Interviewer: What is the target?

Designer: A DUF2059 domain-containing protein from Sphingomonadaceae, possibly just one domain of it.

Interviewer: The target's sequence is: MRAAIAAIGLIALPPVAAEAQTPATTGTVLPPVDSARVAAAKPVIDQIWPLGTYARLMHATMDQAVNGMLAGMYDMTPAQLGVDAKANPAVAQQSLRQRAREQDPAFDERMRITMRVMTDGIADLMTQVEPEVRQAMAQAYARRFTVTQLDDLHRFFDTPTGRTYASESMMLMASPEMMKAMQAFVPKMIQAMPAIMAKVQDATKHLPPVKKKGASQ

The starting binder, a 63-residue minibinder, is: SSKVAFIFYKKFARQLTKPVKIISGGFLSPKKTYEILKKVLKKILKKDYGDDFDEEEFDEIFS

Predicted structure:
């Protein structure tokens, strides 16, 4: 079962996530890629990451996440957020939204408009760099795939199933299911760090000590 | 006092940083995203509140 998912996952991984993990983000100069591979990669990038993809993803993902977060967050009391409820019991029972509406009668409308304007602003910023990101994607694909493989990808993405996959794959990575799984992983990683550090210490115990600060200077 | 409203805007800005990091593939860090959102919010609220905008309170809450 996982083998089929792994094969789809190779194609399904968003290029942006893979790019965030590449050495190219460290300023290292990469070897040139074959120009024929770059030329073959460009039509594939046009199918999986057309111009406007960042704006589409920002609007769709932010609308979904904002509605859920605002509904939960705005009705919380100061006590639920850790504000000192014992010092003022009346404050402890009034939601933060109720207090904000007392100070700004248009708070709900202003918040909604502000969130939309901020989302549009971020989408516009990301759209300004999208041509450079798409060019980097073409280079990254050209480094990893042959012309034959890139032509195979192009033909696949030109099928009805391939077009659906290309348009939906980034939304799958930002899905509620994936975000929940990522959030569950962080505590497990933190819990595992002492054991990982112990393994590092054990693996490096045969090395000479690091020179003391100021001893060589 | 605008303090409670500013707390809501701050919490909103912080919660936006997670989706932005994911969508950008890490290109926009939570710290950088928060600083951008803080600057945008300051301009919007300063315009909307006019002379009632307490810039020092905003800067303190968003620090």
């Amino acid at each position: 079962m996982r083998a089929a998912i792994a094969a789809i996952g190779l194609i399904a991984l968003p290029p942006v996530a893979a790019e965030a993990q590449t050495p190219a983000t460290t300023g290292t100069v990469l070897p040139p890629v074959d120009s024929a591979r770059v030329a073959a990669a460009k039509p594939v990038i046009d199918q999986i990451w057309p111009l406007g993809t960042y704006a589409r993803l920002m609007h769709a993902t932010m609308d979904q996440a904002v509605n859920g977060m605002l509904a939960g967050m705005y009705d919380m009391t100061p006590a639920q957020l850790g504000v000192d409820a014992k010092a003022n019991p009346a404050v402890a029972q009034q939601s933060l939204r109720q207090r904000a509406r007392e100070q700004d009668p248009a708070f709900d409308e202003r918040m909604r408009i502000t969130m939309r304007v901020m989302t549009d602003g971020i989408a516009d910023l990301m759209t300004q760099v999208e041509p450079e990101v798409r060019q980097a994607m073409a280079q990254a694909y050209a480094r990893r795939f042959t012309v034959t493989q890139l032509d195979d990808l192009h033909r696949f993405f030109d099928t009805p199933t391939g077009r659906t996959y290309a348009s939906e794959s980034m939304m799958l990575m930002a899905s509620p299911e994936m975000m929940k799984a990522m959030q569950a992983f962080v505590p497990k990683m933190i819990q595992a760090m002492p054991a990982i550090m112990a393994k590092v210490q054990d693996a490096t115990k045969h090395l000479p000590p690091v020179k003391k600060k100021g001893a060589s200077q | 006092s605008s303090k409670v409203a500013f707390i809501f805007y701050k919490k909103f800005a912080r919660q936006l940083t997670k989706p932005v990091k994911i969508i950008s593939g890490g290109f926009l860090s939570p710290k950088k995203t928060y600083e951008i959102l803080k600057k945008v919010l300051k301009k919007i609220l300063k315009k909307d509140y006019g002379d009632d905008f307490d810039e020092e309170e905003f800067d303190e809450i968003f620090s």

Where does it sit?

Designer: Against a mostly helical, methionine-rich surface, which it meets with two helices and their connecting loop. All structures and outcomes here are model predictions, untested by experiment.

Interviewer: Each step alters the template, the best binder so far. First come K11->F, G25->Y and D48->W. Binder K11 touches target M73 and L81, G25 has no steady partner, and D48 forms a salt bridge with target R110. Is predicted binding up, down or flat?

Designer: Down, with no reliable placement on the target. Tryptophan cannot keep the salt bridge, but any of the substitutions could be responsible.

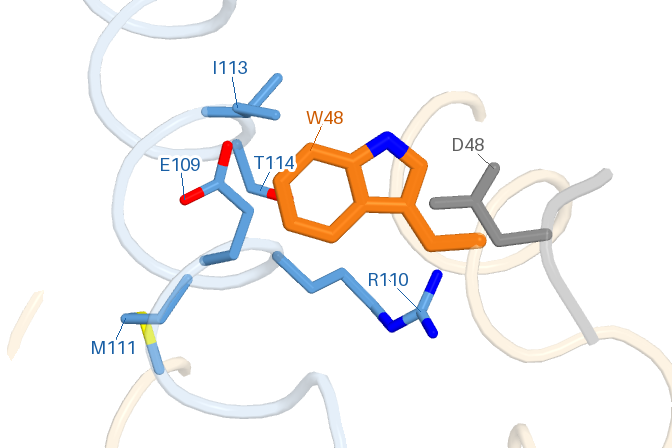
D48->W near target R110 and T114, overlaid on the template's pose, with the old side chain gray, the new orange and target residues blue. The close-ups each come from a single predicted structure, whose polar contacts are dashed; the description keeps to bonds found in a majority of the models.

Interviewer: Next is F12->K alone. The ring rests on target V66, M115 and M118. Is this predicted to be a better binder?

Designer: No, a poorer one, and its position becomes uncertain. Burying a charge among nonpolar side chains is probably too costly.

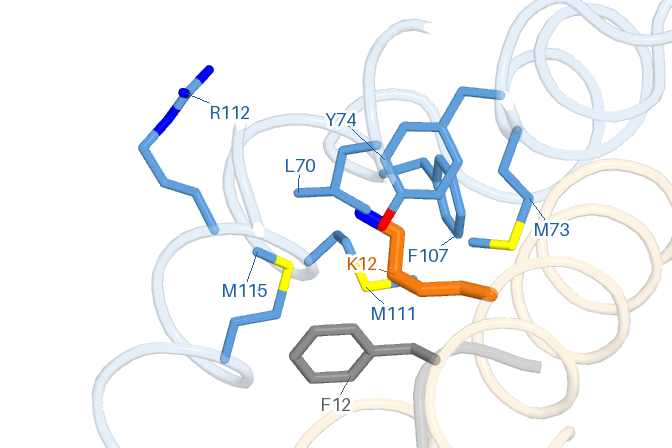
F12->K overlaid on the template's pose, near target M111 and M115.

Interviewer: F8 nestles among target M73, Y74, L96, R97, A100, F107 and M111. Tell me whether F8->D affects binding.

Designer: It seems to: predicted binding weakens, with no convincing docking. A short, charged aspartate likely suits this largely hydrophobic pocket poorly.

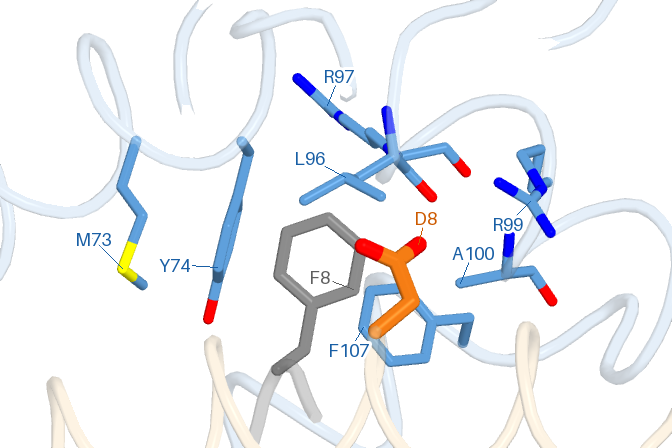
F8->D overlaid on the template's pose, near target Y74, L96 and F107.

Interviewer: Now I22->R, I23->V and F27->L. I22 meets target M182, I23 meets L57, M58 and T61, and F27 grazes V129. Would you expect a looser hold?

Designer: Yes, the modelled hold loosens, leaving no dependable contacts to read. Arginine beside methionine is a suspect, but nothing isolates it.

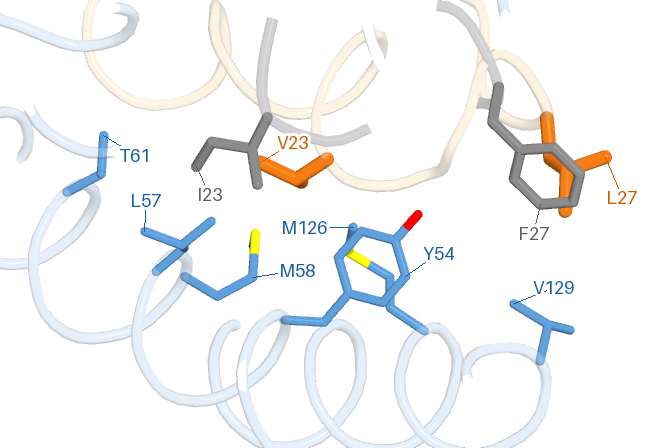
I23->V and F27->L overlaid on the template's pose, near target L57, M58 and V129.

Interviewer: Take V20->F, I22->R and D48->E. V20 touches target M58 and I122, I22 touches M182, and D48 pairs with R110. Which way does binding go?

Designer: Down in the prediction, without a settled arrangement. Glutamate keeps the charge, so I suspect the bulky ring or the arginine more.

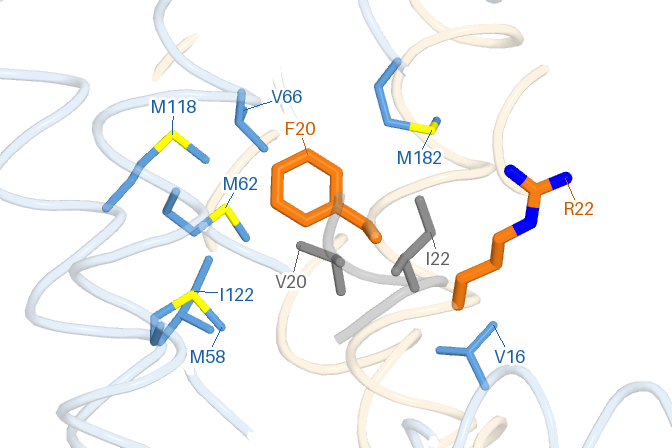
V20->F and I22->R with target M58, I122 and M182.

Interviewer: Then L37->D, L45->G and Y49->L. L37 lies against target M118 and I122, L45 has no regular partner, and Y49 brushes R110. Does that beat the template?

Designer: No, it's predicted to be poorer, and its placement is unclear. Aspartate brings charge to a greasy patch, and glycine may destabilize the second helix.

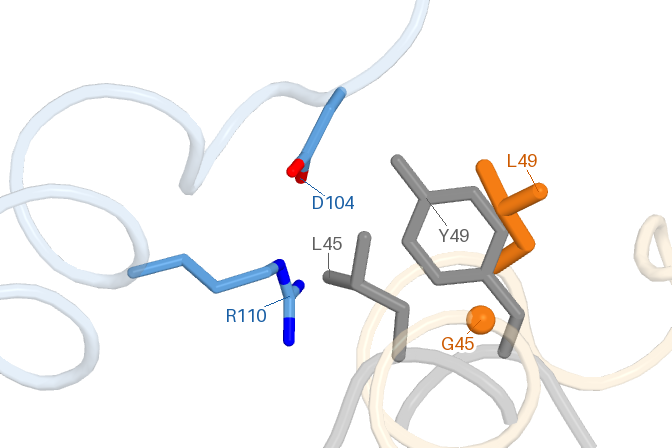
Y49->L and L45->G overlaid on the template's pose, near target D104 and R110.

Interviewer: Do K11->R, Q15->K and I22->V affect binding? K11 contacts target M73 and L81, Q15 contacts M69, and I22 contacts M182.

Designer: They seem to: computed binding weakens. The substitutions are fairly mild, and without a trustworthy pose the contacts offer no explanation.

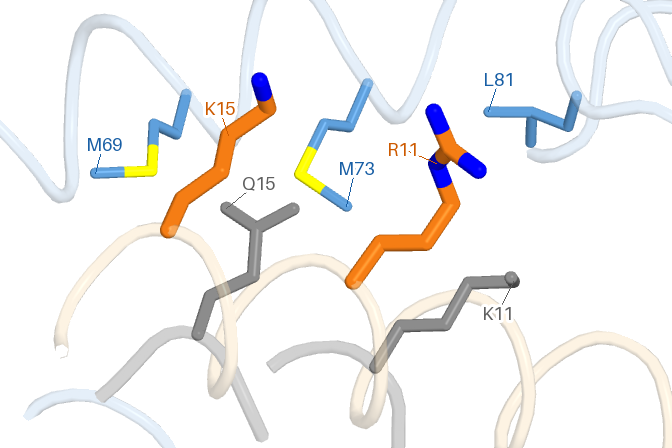
K11->R and Q15->K with target M69, M73 and L81.

Interviewer: Consider L16->F, G26->I and L28->R. Of these, only L28 has a steady target partner, M126. Should the grip loosen?

Designer: Yes, it's expected to, and no clear binding mode emerges. The loop trades a flexible glycine and a nonpolar contact for bulk and charge, which may contribute.

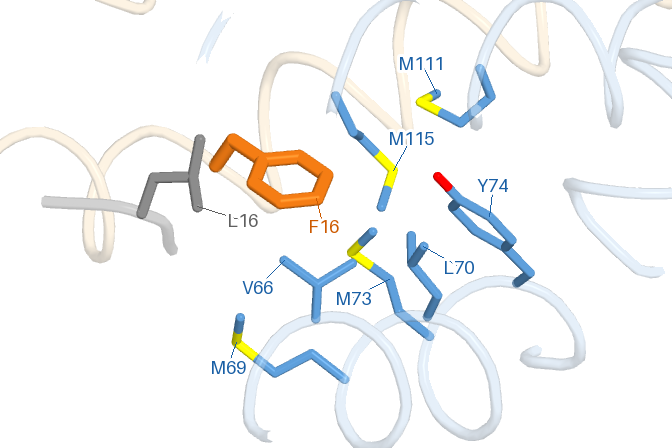
L16->F overlaid on the template's pose, near target V66, M69 and M115.

Interviewer: Now Y9->I, S24->M and G25->V. Y9 leans on target M111 and T114, S24 skims M126, and G25 has no lasting contact. Up, down or flat?

Designer: Predicted down, with the docking unresolved. Losing the ring or stiffening the loop could each matter.

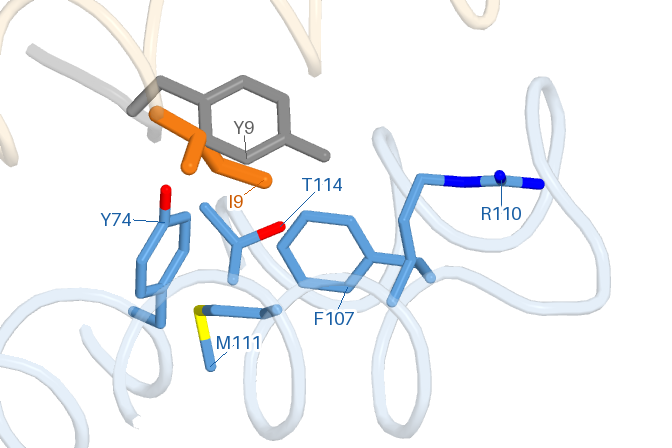
Y9->I with target F107, M111 and T114.

Interviewer: A5 only just reaches target F107. Does A5->I make a better binder?

Designer: Yes, by prediction, and it becomes the template. I5 sits against target A100 and F107, probably filling space alanine left empty. The pose also shifts: binder Y49 gains a hydrogen bond to target D104, V4 leaves A100, and D48 still touches R110 but loses the salt bridge.

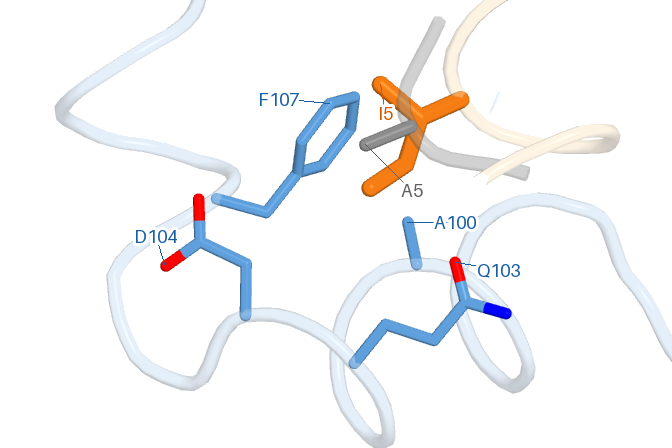
A5->I with target A100, Q103 and F107.

Interviewer: Next, F8->I, P19->A and I23->V. In this template F8 touches target M73, Y74, L96, F107 and M111, P19 touches T61 and M179, and I23 touches L57. Is binding affected?

Designer: Predicted binding improves greatly, and all three carry forward. I8 keeps Y74, L96 and F107. A19 meets M58, T61 and M62, while V23 reaches Y54, L57, M58 and M126. Binder Q15 gains target A65. Smaller side chains and the removal of a helix-kinking proline may let the first helix seat better, though the credit can't be divided. I23->V appeared in a losing combination earlier, so a group's result is no verdict on each member.

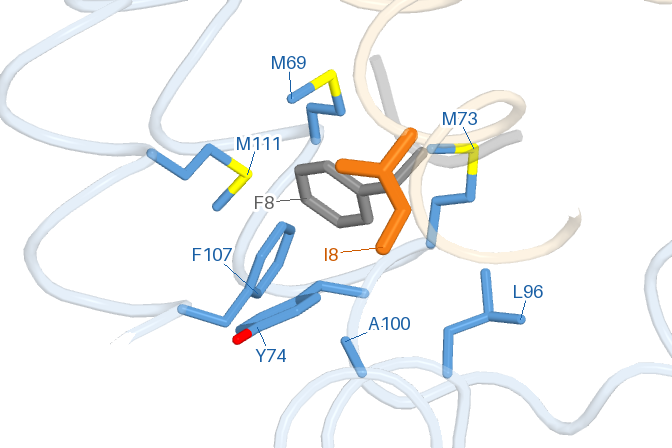
F8->I with target Y74, L96 and F107.

Interviewer: Then K3->V, F12->V and L41->M. K3 has no steady partner, F12 touches target M62, M69, M115 and M118, and L41 touches M118. Would you expect the hold to loosen?

Designer: Yes, the predicted hold loosens sharply. V3 stays unengaged and M41 keeps M118, but V12 reaches only M111 and M115. Binder Y9 and I44 lose target T114, and Q15 loses A65. Valine probably underfills the ring's space.

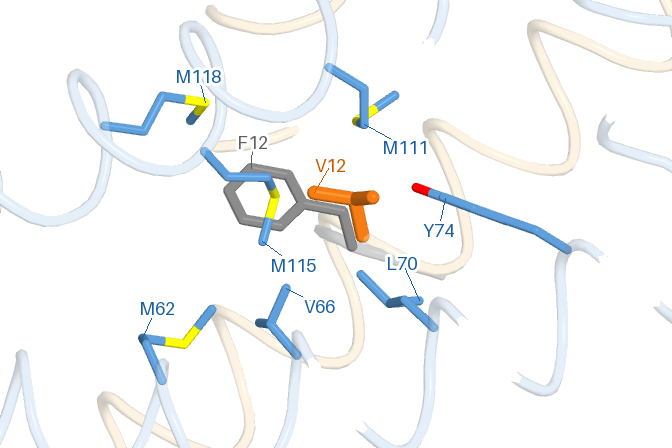
F12->V with target M62, M111, M115 and M118.

Interviewer: How about A19->E, L37->N and L41->F? A19 sits on target M58, T61 and M62, L37 now grazes M118 and I122, and L41 meets M118. Up, down or flat?

Designer: Far down, as modelled. E19 keeps only M62, N37 touches M118, and F41 spreads across T114, M115 and M118. Binder F12 gains partners, but V4, I8 and Y9 each lose ground. Charge at the snug position 19, or bulk at 41, may displace the first helix.

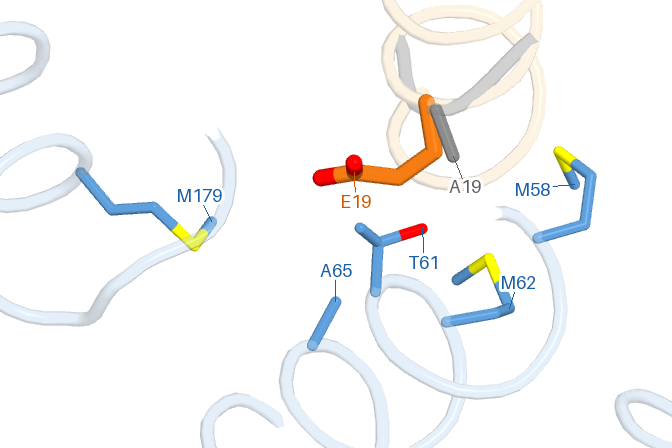
A19->E with target M58, T61 and M62.

Interviewer: S2 lightly touches target Q103. Is the S2->N version better?

Designer: No, the predictions put them on par, so the template stays. N2 is just as loosely engaged, suggesting this edge position contributes little. Binder K11 swaps target M73 for M69, and I8 loses Y74.

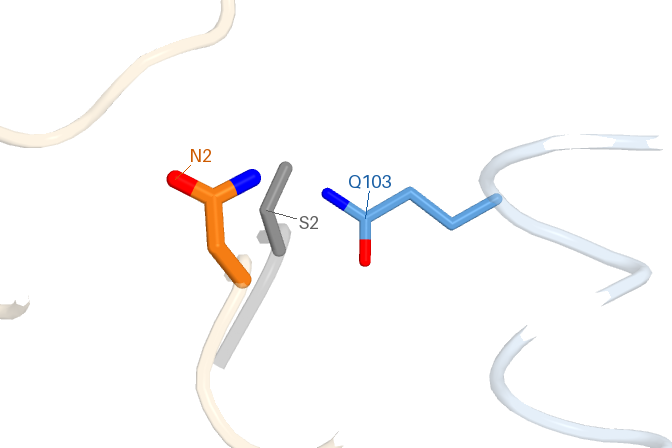
S2->N with target Q103.

Interviewer: Now S1->I, Y9->F and F12->L. S1 brushes target Q103, Y9 touches F107, M111 and T114, and F12 lies among M62, M69, M115 and M118. Does binding change?

Designer: It seems to: computed binding weakens. I1 rests on Q103 and F9 keeps tyrosine's partners, while L12 holds M69, M111 and M115 but loses M62 and M118. That loss is the likeliest cause. The D48 salt bridge to target R110 returns without rescuing the design.

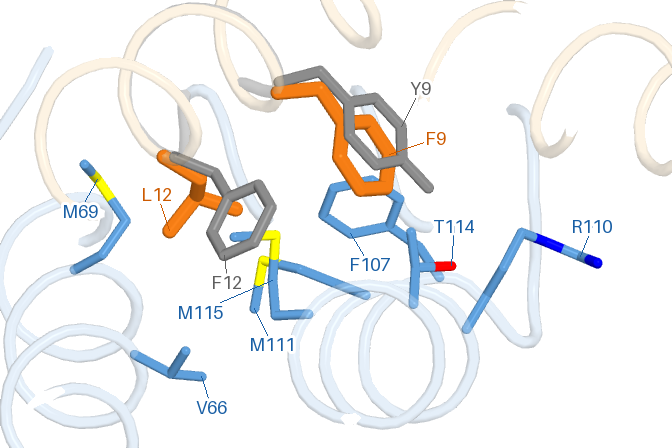
F12->L and Y9->F with target M69, F107, M111 and M115.

Interviewer: Take I8->L, Y9->H and L16->F. I8 contacts target Y74, L96 and F107, Y9 contacts F107, M111 and T114, and L16 now contacts M62 and I122. Would the hold slacken?

Designer: Yes, in the model it does. L8 keeps the same partners and F16 adds M58, M118 and T119, but H9 and binder I44 both lose T114. Histidine may cover that patch poorly, or the ring at 16 may crowd the interface. More contact need not mean a better fit.

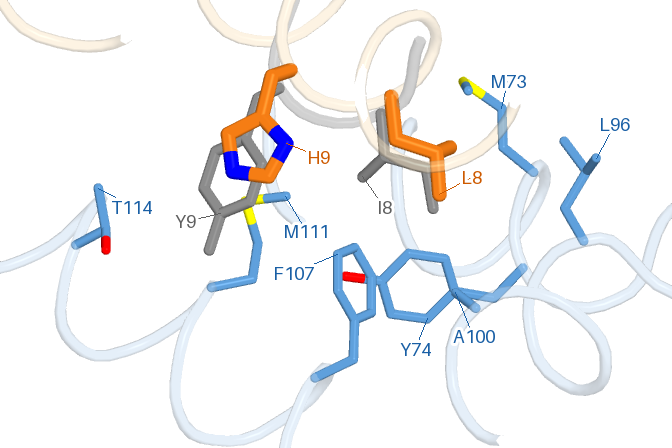
I8->L and Y9->H with target Y74, L96, F107 and T114.

Interviewer: Next are S2->N, V20->I and L37->N. S2 skims target Q103, V20 touches M58, and L37 skims M118 and I122. Which way does binding move?

Designer: Up in the prediction, making this the template. I20 keeps M58 and adds I122, while N2 and N37 remain marginal. Binder K11, I22 and F27 gain target M69, A174 and E19, respectively. Since S2->N alone is flat, isoleucine's extra reach is a plausible cause, though L37->N isn't separated from it.

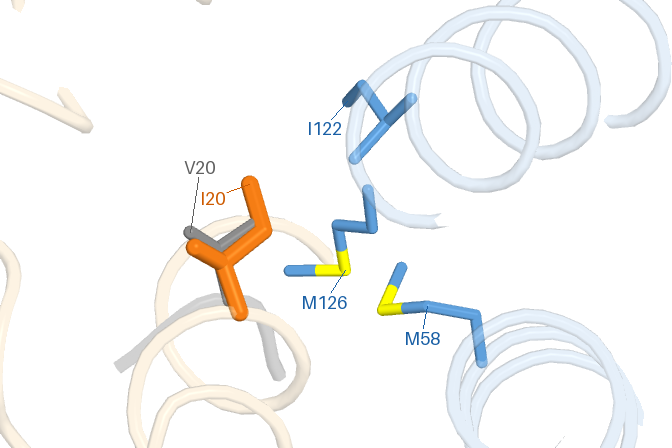
V20->I with target M58, I122 and M126.

Interviewer: Then Y9->R, F12->M and Y49->F. Y9 lies on target F107, M111 and T114, F12 on M62, M115 and M118, and Y49 hydrogen-bonds to D104. Is this a better binder?

Designer: No, it's predicted to be much poorer. R9 makes only glancing contact, M12 drops M62 while adding M111 and T114, and F49, lacking the hydroxyl, loses D104. Each loss could contribute.

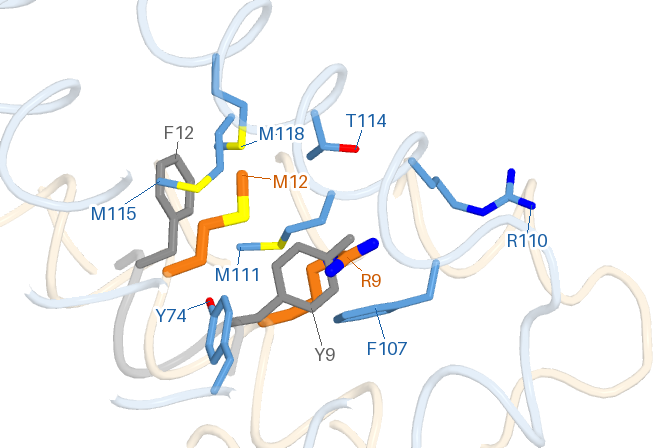
F12->M and Y9->R with target F107, M111, M115 and M118.

Interviewer: Which design is best overall?

Designer: The one carrying S2->N, A5->I, F8->I, P19->A, V20->I, I23->V and L37->N. Its predicted binding is far better than the start's, with a confidently modelled interface.

Its sequence is: SNKVIFIIYKKFARQLTKAIKIVSGGFLSPKKTYEINKKVLKKILKKDYGDDFDEEEFDEIFS

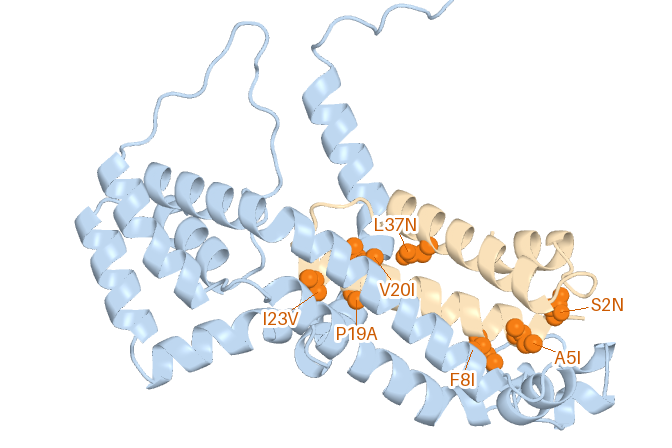
The final complex, with the target pale blue, the binder pale orange and side chains that differ from the start as orange spheres.

Interviewer: So what does this target want from a binder?

Designer: The predictions favor a well-fitted nonpolar face on the first helix. That means isoleucine at binder positions 5 and 8, around target F107, tyrosine at 9 over M111 and T114, and phenylalanine at 12 among M62, M115 and M118. Every variant replacing Y9 or F12 does worse, though most carry other substitutions too.

Farther along, they favor leucine at 16, a small alanine at 19, isoleucine at 20 and valine at 23, covering the target's surface around M58, M62 and I122. On the second helix, binder V40, L41 and I44 cover target M118, and Y49 offers a hydroxyl to target D104. The salt bridge to target R110 appears dispensable.

The clearest thing to avoid is charge at binder position 8 or 12. With less certainty, the predictions also disfavor shrinking 12, putting a charge at 9 or 19, adding large rings at 16, 20 or 41, and replacing the loop glycines.